# Recognition of a sialidase domain-containing protein by a minibinder

The target was a sialidase domain-containing protein from Gammaproteobacteria.

Target sequence: MWESQPGHVHMLMRSTRGVLYRSDSMDYGDSWCEAYSTTVPNNNSGIDLVKAGESLILVCNPVPGNWGERTPLSILVSEDNGRSWSSPIHLETAAGEYSYPAVIAQDGLLHVTYSWNRRSIAYHCLQWL

Starting binder sequence: GVSSYPKWRADAELESSDEAIQAKLNRLLRDAFASADSAEAVVATLDGDDDVDVEEVEVEDDNTATVRFSITDGGKRFPFVLRLERIS

Predicted complex (target, then binder):
Amino acid sequence: MWESQPGHVHMLMRSTRGVLYRSDSMDYGDSWCEAYSTTVPNNNSGIDLVKAGESLILVCNPVPGNWGERTPLSILVSEDNGRSWSSPIHLETAAGEYSYPAVIAQDGLLHVTYSWNRRSIAYHCLQWL
Amino acid sequence: GVSSYPKWRADAELESSDEAIQAKLNRLLRDAFASADSAEAVVATLDGDDDVDVEEVEVEDDNTATVRFSITDGGKRFPFVLRLERIS
């Protein structure tokens, strides 16, 4: 979830329908619009998102389908409150499973963790532009 | 191609496909790695979390430690052993 201005709250949701879904609240999360499709591919894998200044930073597996592969793992950026998203910046592209991402933004840096092939947790610290 | 500083890895036996507990672990480590510049500081950050109970710690140097702990989630306790390694 993120807030674009006071009382305007938004969420992106994983789905089995090939894309992420979105809902918005204009009343501090008391009520939400009917969920609607986005352009971001999704295969019901977990996502995480952080707002950094005016940018949204999304970490996800941008793969359509249902119960699909958890590769690649990528960062997508929106500059328009989630209306459109950048081409993916890939964190992982090899065959494997890269799941359950977590992201925060601090002082021009992104801090990302995720489960790496069920054997470890990987961490990246990245500069964002 | 992503450039990152600093890099860490936490080797772990992840016991199940339990999505909720793995997501919580990744959030805890995200915060710990983001705020710490040594393996000892990572462990101290974990130990400071109300849902985490640190049981055993072996700090080898600034870049490596092994920690045994549990996470409480939804009233259930999930044990972990992590081998922490700073790569860069």
């Amino acid at each position: 979830m993120w807030e674009s201005q006071p009382g305007h709250v938004h969420m992106l949701m994983r789905s089995t329908r090939g894309v992420l879904y979105r809902s918005d609240s204009m009343d501090y999360g008391d009520s939400w619009c009917e969920a609607y499709s986005t352009t971001v591919p999704n295969n019901n894998s977990g996502i995480d998102l952080v707002k950094a200044g005016e940018s949204l930073i999304l970490v996800c597996n941008p793969v359509p389908g249902n119960w699909g592969e958890r590769t690649p793992l990528s960062i997508l950026v929106s500059e328009d409150n989630g209306r459109s998203w950048s081409s993916p910046i890939h964190l992982e592209t090899a065959a494997g499973e890269y799941s359950y991402p977590a992201v925060i933004a601090q002082d021009g840096l992104l801090h990302v963790t995720y489960s790496w092939n069920r054997r470890s947790i990987a961490y990246h610290c990245l500069q964002w532009l | 191609g992503v450039s990152s500083y600093p890099k860490w890895r936490a080797d772990a036996e992840l016991e199940s496909s339990d999505e909720a507990i793995q997501a919580k672990l990744n959030r805890l480590l995200r915060d710990a790695f983001a705020s710490a510049d040594s393996a000892e500081a990572v462990v101290a950050t974990l130990d400071g979390d109300d849902d985490v109970d640190v049981e055993e710690v072996e700090v080898e140097d600034d870049n490596t430690a092994t920690v045994r702990f549990s996470i409480t989630d939804g009233g259930k306790r999930f044990p972990f052993v992590l081998r922490l390694e700073r790569i860069s």

All structures and binding outcomes described here were computed rather than measured.

## The binder's first strand and first helix

The first variant was p.Ala12Arg/p.Asn26Gly. In the binder's strand, Ala12 shared a backbone hydrogen bond with target Arg119; in its helix, Asn26 hydrogen-bonded to target Tyr100, Thr113 and Ser115 and lay against Tyr114 and Ile121. The variant's predicted affinity decreased sharply. Arg12 added hydrogen bonds to target Ser115 and Arg118, but Gly26 kept only its backbone bond to Thr113. Losing the asparagine was a plausible cause, although the replacements were not tested separately.

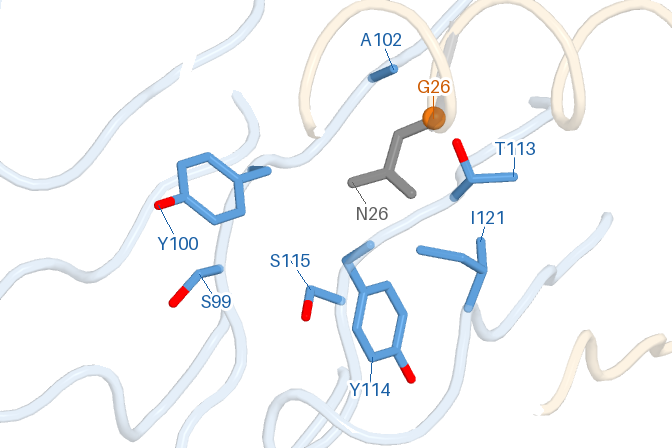
p.Asn26Gly near target Tyr100, Thr113 and Ser115, with the old side chain in gray, the new residue in orange and target residues in blue. Here and below, any dashes link polar atoms that lie close in one sampled model; only those that persist from model to model count as bonds in the text.

Next, p.Ala12Tyr alone replaced the alanine paired with target Arg119. It was predicted to stabilize the complex and became the baseline, the design on which further variants were built. Tyr12 retained the backbone bond and lay along target Arg118, Arg119, Ser120 and Ile121. This broader packing probably outweighed the lost contact between binder Leu14 and target Arg118.

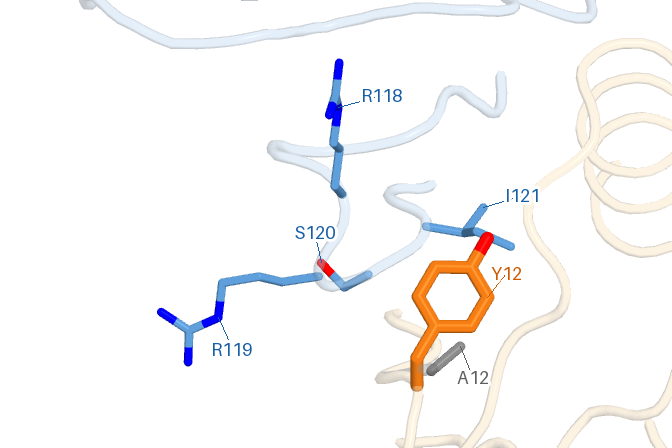
p.Ala12Tyr beside target Arg118, Arg119, Ser120 and Ile121.

In the helix, p.Glu19Asp shortened a side chain that formed a salt bridge with target Arg14 and touched Tyr100. Afterwards, the binder was expected to bind as before, and the baseline stood. Asp19 hydrogen-bonded to target Tyr100 and paired with Arg118, apparently exchanging one salt bridge for a comparable one.

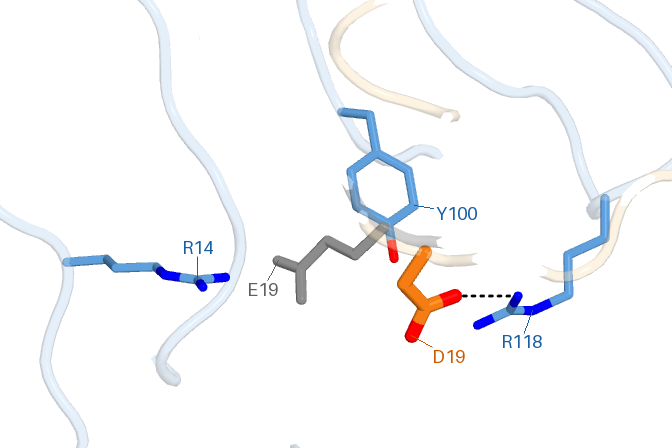
p.Glu19Asp among target Arg14, Tyr100 and Arg118.

## The binder's amino terminus

In p.Ser3Asp/p.Tyr5Trp, the outgoing serine had only grazed the target, whereas the tyrosine touched target Leu109 and Cys125 and hydrogen-bonded to Gln127. The variant was modelled as a weaker binder than the baseline. Trp5 gained a backbone bond to target Cys125 but lost Gln127, while Asp3 remained peripheral. Either the larger ring or the added charge could have been responsible.

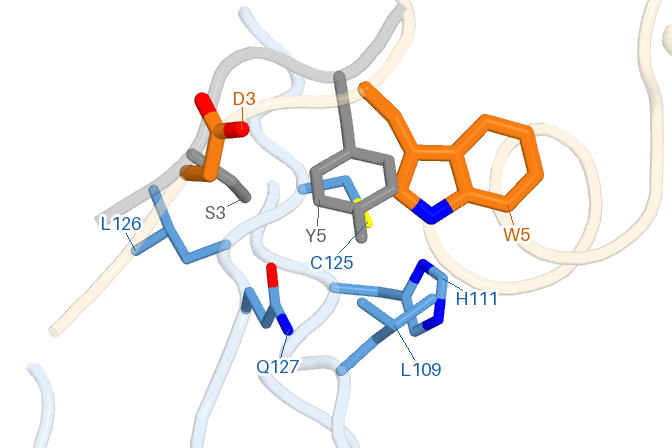
p.Ser3Asp/p.Tyr5Trp near target Leu109, Cys125 and Gln127.

The replacement p.Tyr5Lys removed the same tyrosine from target Leu109, Cys125 and Gln127. The model suggested that it enhanced recognition, and it was carried forward. Lys5 itself scarcely reached target His124, but binder Pro6 now rested against that histidine, and binder Lys7 gained packing and a backbone bond with target Tyr123. The benefit seemed to come from the strand settling differently.

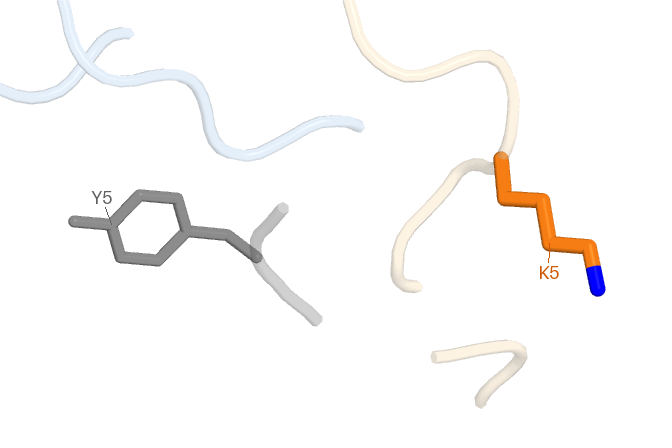
p.Tyr5Lys, with the old binder laid onto the new pose and no target residue close enough to be drawn.

At the tip of the chain, p.Gly1Gln replaced a residue with no persistent target contact. Predicted affinity was maintained, and glycine stayed. The glutamine found no lasting partner either, which probably explained the indifference.

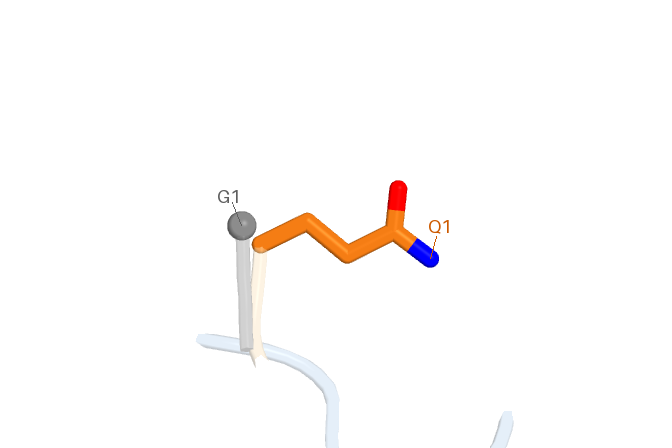
p.Gly1Gln, with no target residue close enough to be drawn.

## The helix face and the adjoining strand

The variant p.Arg30Gln/p.Phe33Leu altered two helix residues. Arg30 formed a salt bridge with target Asp48, hydrogen-bonded to the Val103 backbone and lay against Ala102, Ile104, His111 and Thr113; binder Phe33 touched target Tyr123. The computed outcome was a greatly destabilized complex. The binder could no longer be placed reliably, so no new contacts could be read. Loss of the arginine's network was a likely cause, though the phenylalanine may also have mattered.

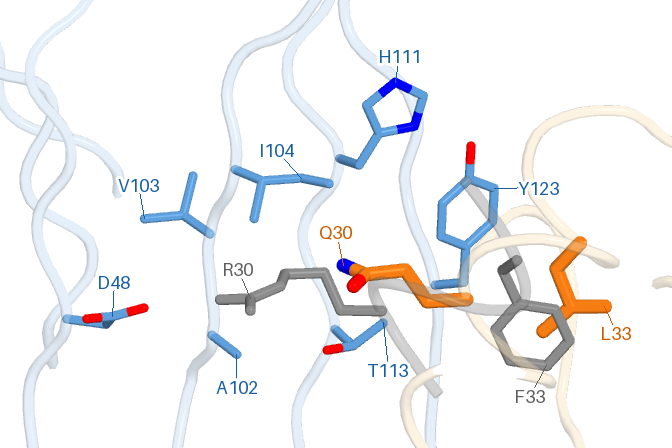
p.Arg30Gln/p.Phe33Leu with target Asp48, Val103, His111 and Tyr123.

The replacement p.Glu19Asp then recurred on the newer baseline, where Glu19 bridged to both target Arg14 and Arg70. The binder was again predicted to bind about as before, and glutamate stayed. Asp19 once more engaged target Tyr100 and Arg118, perhaps offsetting both the former bridges and a lost bond from binder Asn26 to the target's Tyr100 backbone.

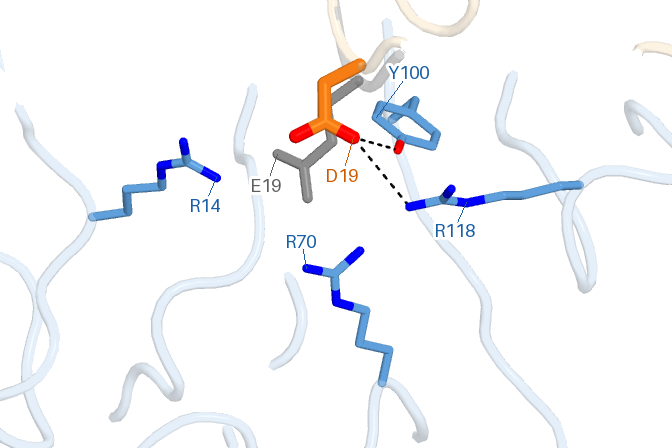
p.Glu19Asp among target Arg14, Arg70, Tyr100 and Arg118.

In p.Arg30Tyr/p.Asp31Glu, the arginine paired with target Asp48 was exchanged along with an aspartate that only brushed target Ile104. This variant was a far weaker binder in the prediction, and no dependable binding arrangement emerged. Tyrosine could not supply a positive charge for the salt bridge, which again suggested a need for Arg30 without isolating it.

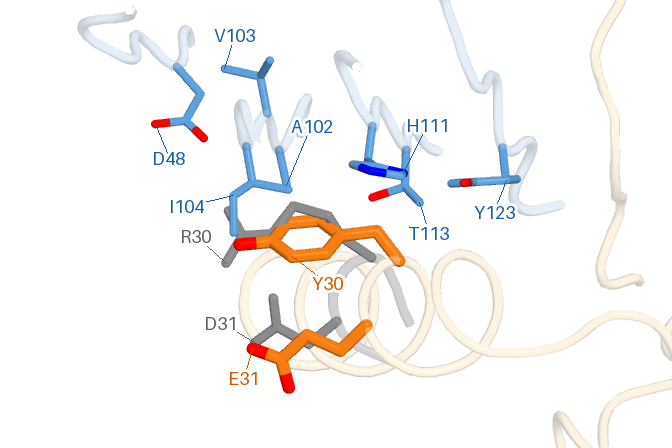
p.Arg30Tyr/p.Asp31Glu with target Asp48, Ile104 and His111.

The single replacement p.Asn26Asp changed a residue that hydrogen-bonded to target Thr113, Ser115 and the backbones of Tyr100 and Tyr114. The model suggested that it severely hindered recognition. Asp26 made only glancing contact, and binder Glu19 and Arg30 lost their bridges to target Arg14 and Asp48, respectively. Although similar in shape to asparagine, aspartate lacked a side-chain hydrogen-bond donor and probably brought an unwelcome charge close to backbone carbonyls.

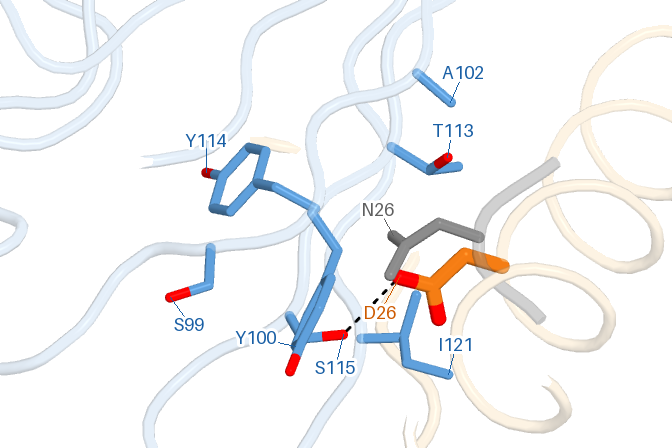
p.Asn26Asp near target Tyr100, Thr113, Tyr114 and Ser115.

The variant p.Tyr12Asn/p.Leu29Ile replaced the ring lying along target Arg118 to Ile121 and a helix leucine touching Ile121. Its computed affinity decreased greatly. Asn12 kept only the backbone bond, while Ile29 still met target Ile121; binder Glu19 and Asn26 also lost contacts. Lost ring packing, the poorer suitability of a β-branched residue for a helix, or both could have contributed.

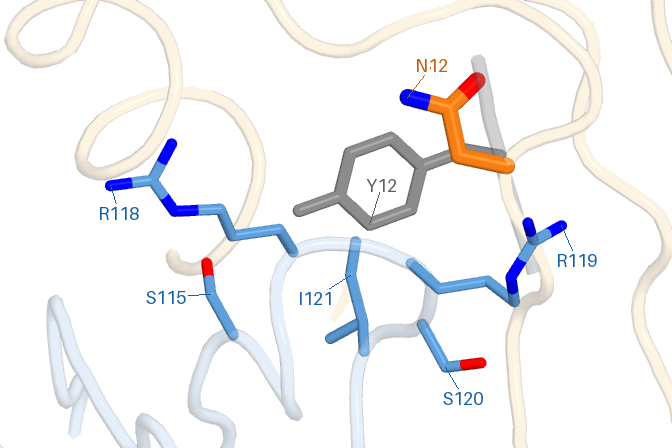
p.Tyr12Asn beside target Arg118, Arg119, Ser120 and Ile121.

In p.Ala23Gly/p.Ala34His, the first alanine had skimmed target Tyr100 and the second rested on His111. The pair was predicted to destabilize the complex, even though His34 added contact with target Ile104 and a hydrogen bond to Gln106. The contacts did not explain the result; glycine may have weakened the helix.

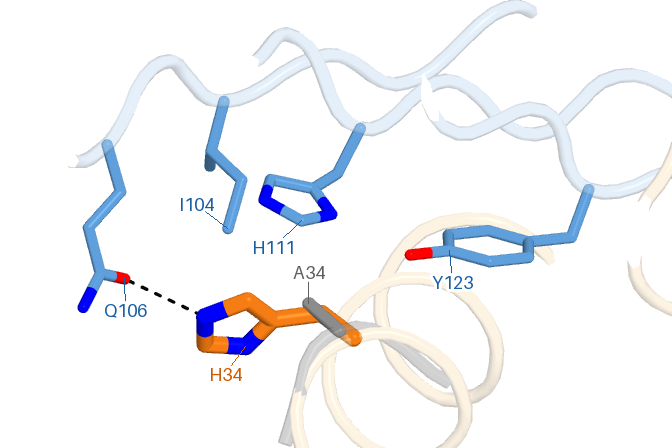
p.Ala34His near target Ile104, Gln106 and His111.

## The strand pairing and its surroundings

The variant p.Lys5Val/p.Pro6Arg changed a lysine that scarcely reached target His124 and a proline lying against Ala122 and His124. Afterwards, the binder was expected to bind more tightly, and it became the baseline. Val5 and Arg6 both formed backbone bonds with target Cys125, and Arg6 engaged target Tyr123 as binder Lys7 released it. Binder Gly1 and Ser3 also paired with the backbones of target Leu129 and Gln127. Valine's preference for strands and the backbone NH restored by removing proline could both have encouraged this longer pairing.

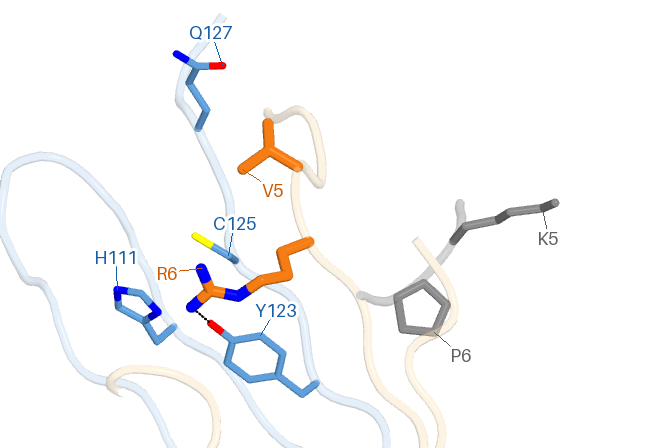
p.Lys5Val/p.Pro6Arg near target Tyr123, Cys125 and Gln127, with the old binder laid onto the new pose.

In the neighbouring helix, p.Asn26Val removed the amide bonded to target Tyr100, Tyr114 and Ser115. The variant was modelled as a weaker binder than the baseline. Val26 packed into the same site and kept its backbone bond to target Thr113, but nonpolar contact apparently could not replace the amide's hydrogen bonds.

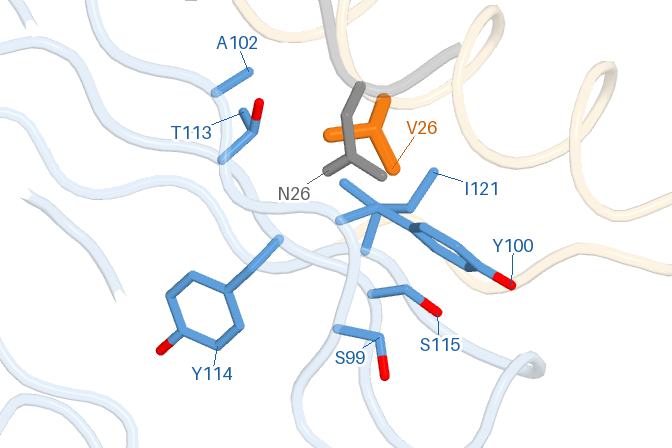
p.Asn26Val among target Tyr100, Thr113, Tyr114 and Ile121.

The replacement p.Arg9Ser shortened a strand residue that grazed target Ser120 and Ile121. The model suggested no real effect on recognition, and the baseline stood. Ser9 only brushed target Ile121, so neither side chain appeared to contribute much.

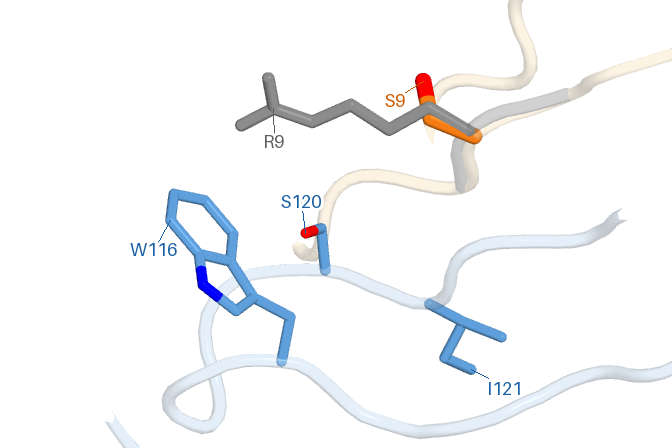
p.Arg9Ser near target Trp116, Ser120 and Ile121.

In p.Tyr12Thr/p.Ala23Leu, the ring spanning target Arg118 to Ile121 was replaced together with the alanine skimming Tyr100. Predicted affinity was maintained, and neither replacement was adopted. Thr12 touched only target Arg119, keeping the backbone bond, while Leu23 settled against target Tyr100. That new packing, or threonine's suitability for strands, may have compensated for the ring.

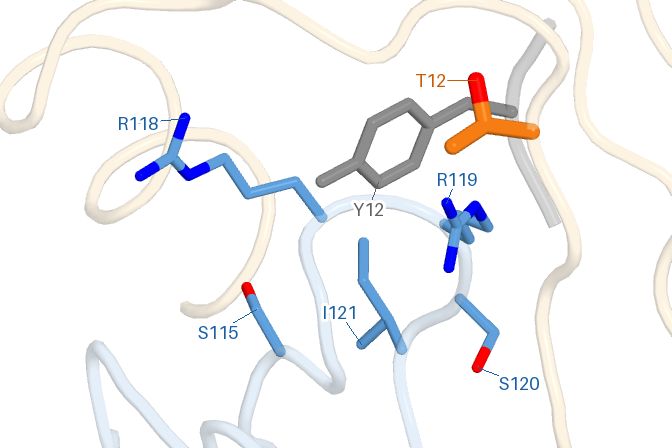
p.Tyr12Thr beside target Arg118, Arg119, Ser120 and Ile121.

In the loop after the strand, p.Glu15Ala removed a glutamate in marginal contact with target Arg118. The complex was computed to be about as stable, and the baseline was retained. Ala15 had no lasting partner, suggesting that the original contact had mattered little.

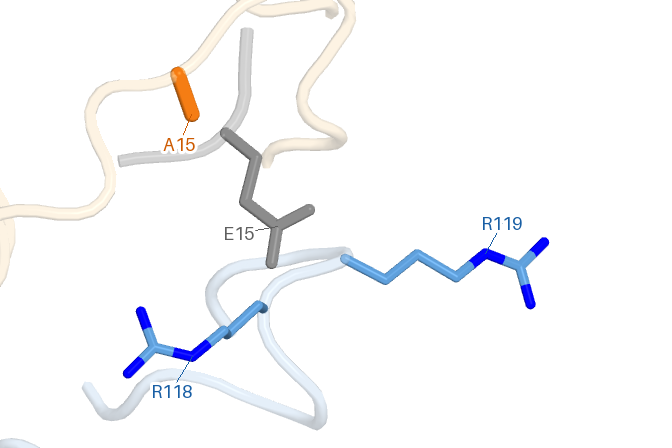
p.Glu15Ala near target Arg118 and Arg119.

The replacement p.Trp8Leu changed a residue that lay against target Tyr123 and paired with its backbone. Afterwards, the binder was expected to bind much more loosely. Leu8 kept both kinds of contact, but binder Ser4 lost target His124, and binder Arg6 no longer packed against Tyr123. The large indole may have supported the surrounding strand, although these losses only partly explained so large an effect.

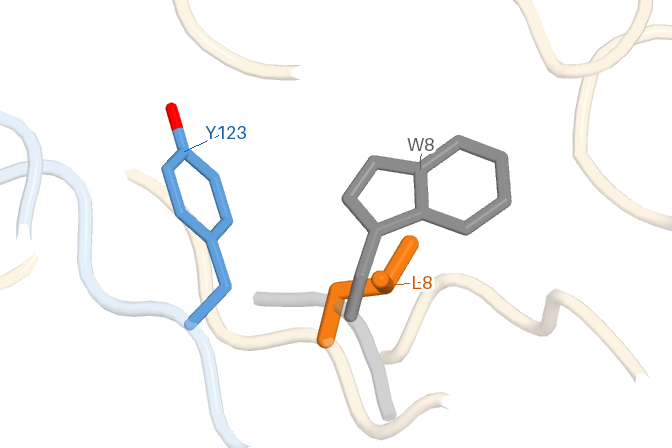
p.Trp8Leu beside target Tyr123.

## The whole interface

The best design was the p.Lys5Val/p.Pro6Arg variant, which differed from the start by p.Tyr5Val/p.Pro6Arg/p.Ala12Tyr. It was predicted to bind far better than the starting binder, through a confidently modelled interface.

Final binder sequence: GVSSVRKWRADYELESSDEAIQAKLNRLLRDAFASADSAEAVVATLDGDDDVDVEEVEVEDDNTATVRFSITDGGKRFPFVLRLERIS

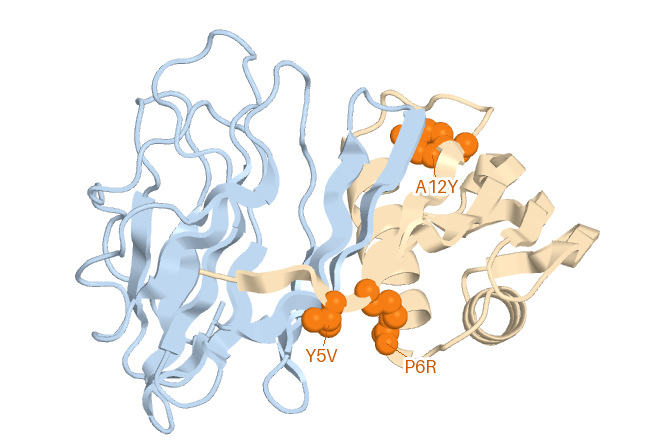
The final complex, with the target in pale blue, the binder in pale orange and side chains that differ from the start as orange spheres.

The predictions favored a binder strand paired with the target from Arg119 to Leu129, with valine and arginine together at binder positions 5 and 6, tryptophan at 8 and tyrosine at 12. Threonine at 12 was tolerated alongside leucine at 23. On the helix, they favored a neutral, hydrogen-bonding asparagine at 26 and an arginine at 30 reaching target Asp48. Either acidic residue served at 19, while binder Leu25, Leu29 and Phe33 provided nonpolar cover for target Ile121 and Tyr123.

Binder positions 1, 9 and 15 tolerated the replacements tried. The predictions disfavored aspartate or valine at 26, leucine at 8 and both pairs that removed Arg30, and they suggested caution with glycine in the helix and proline in the pairing strand.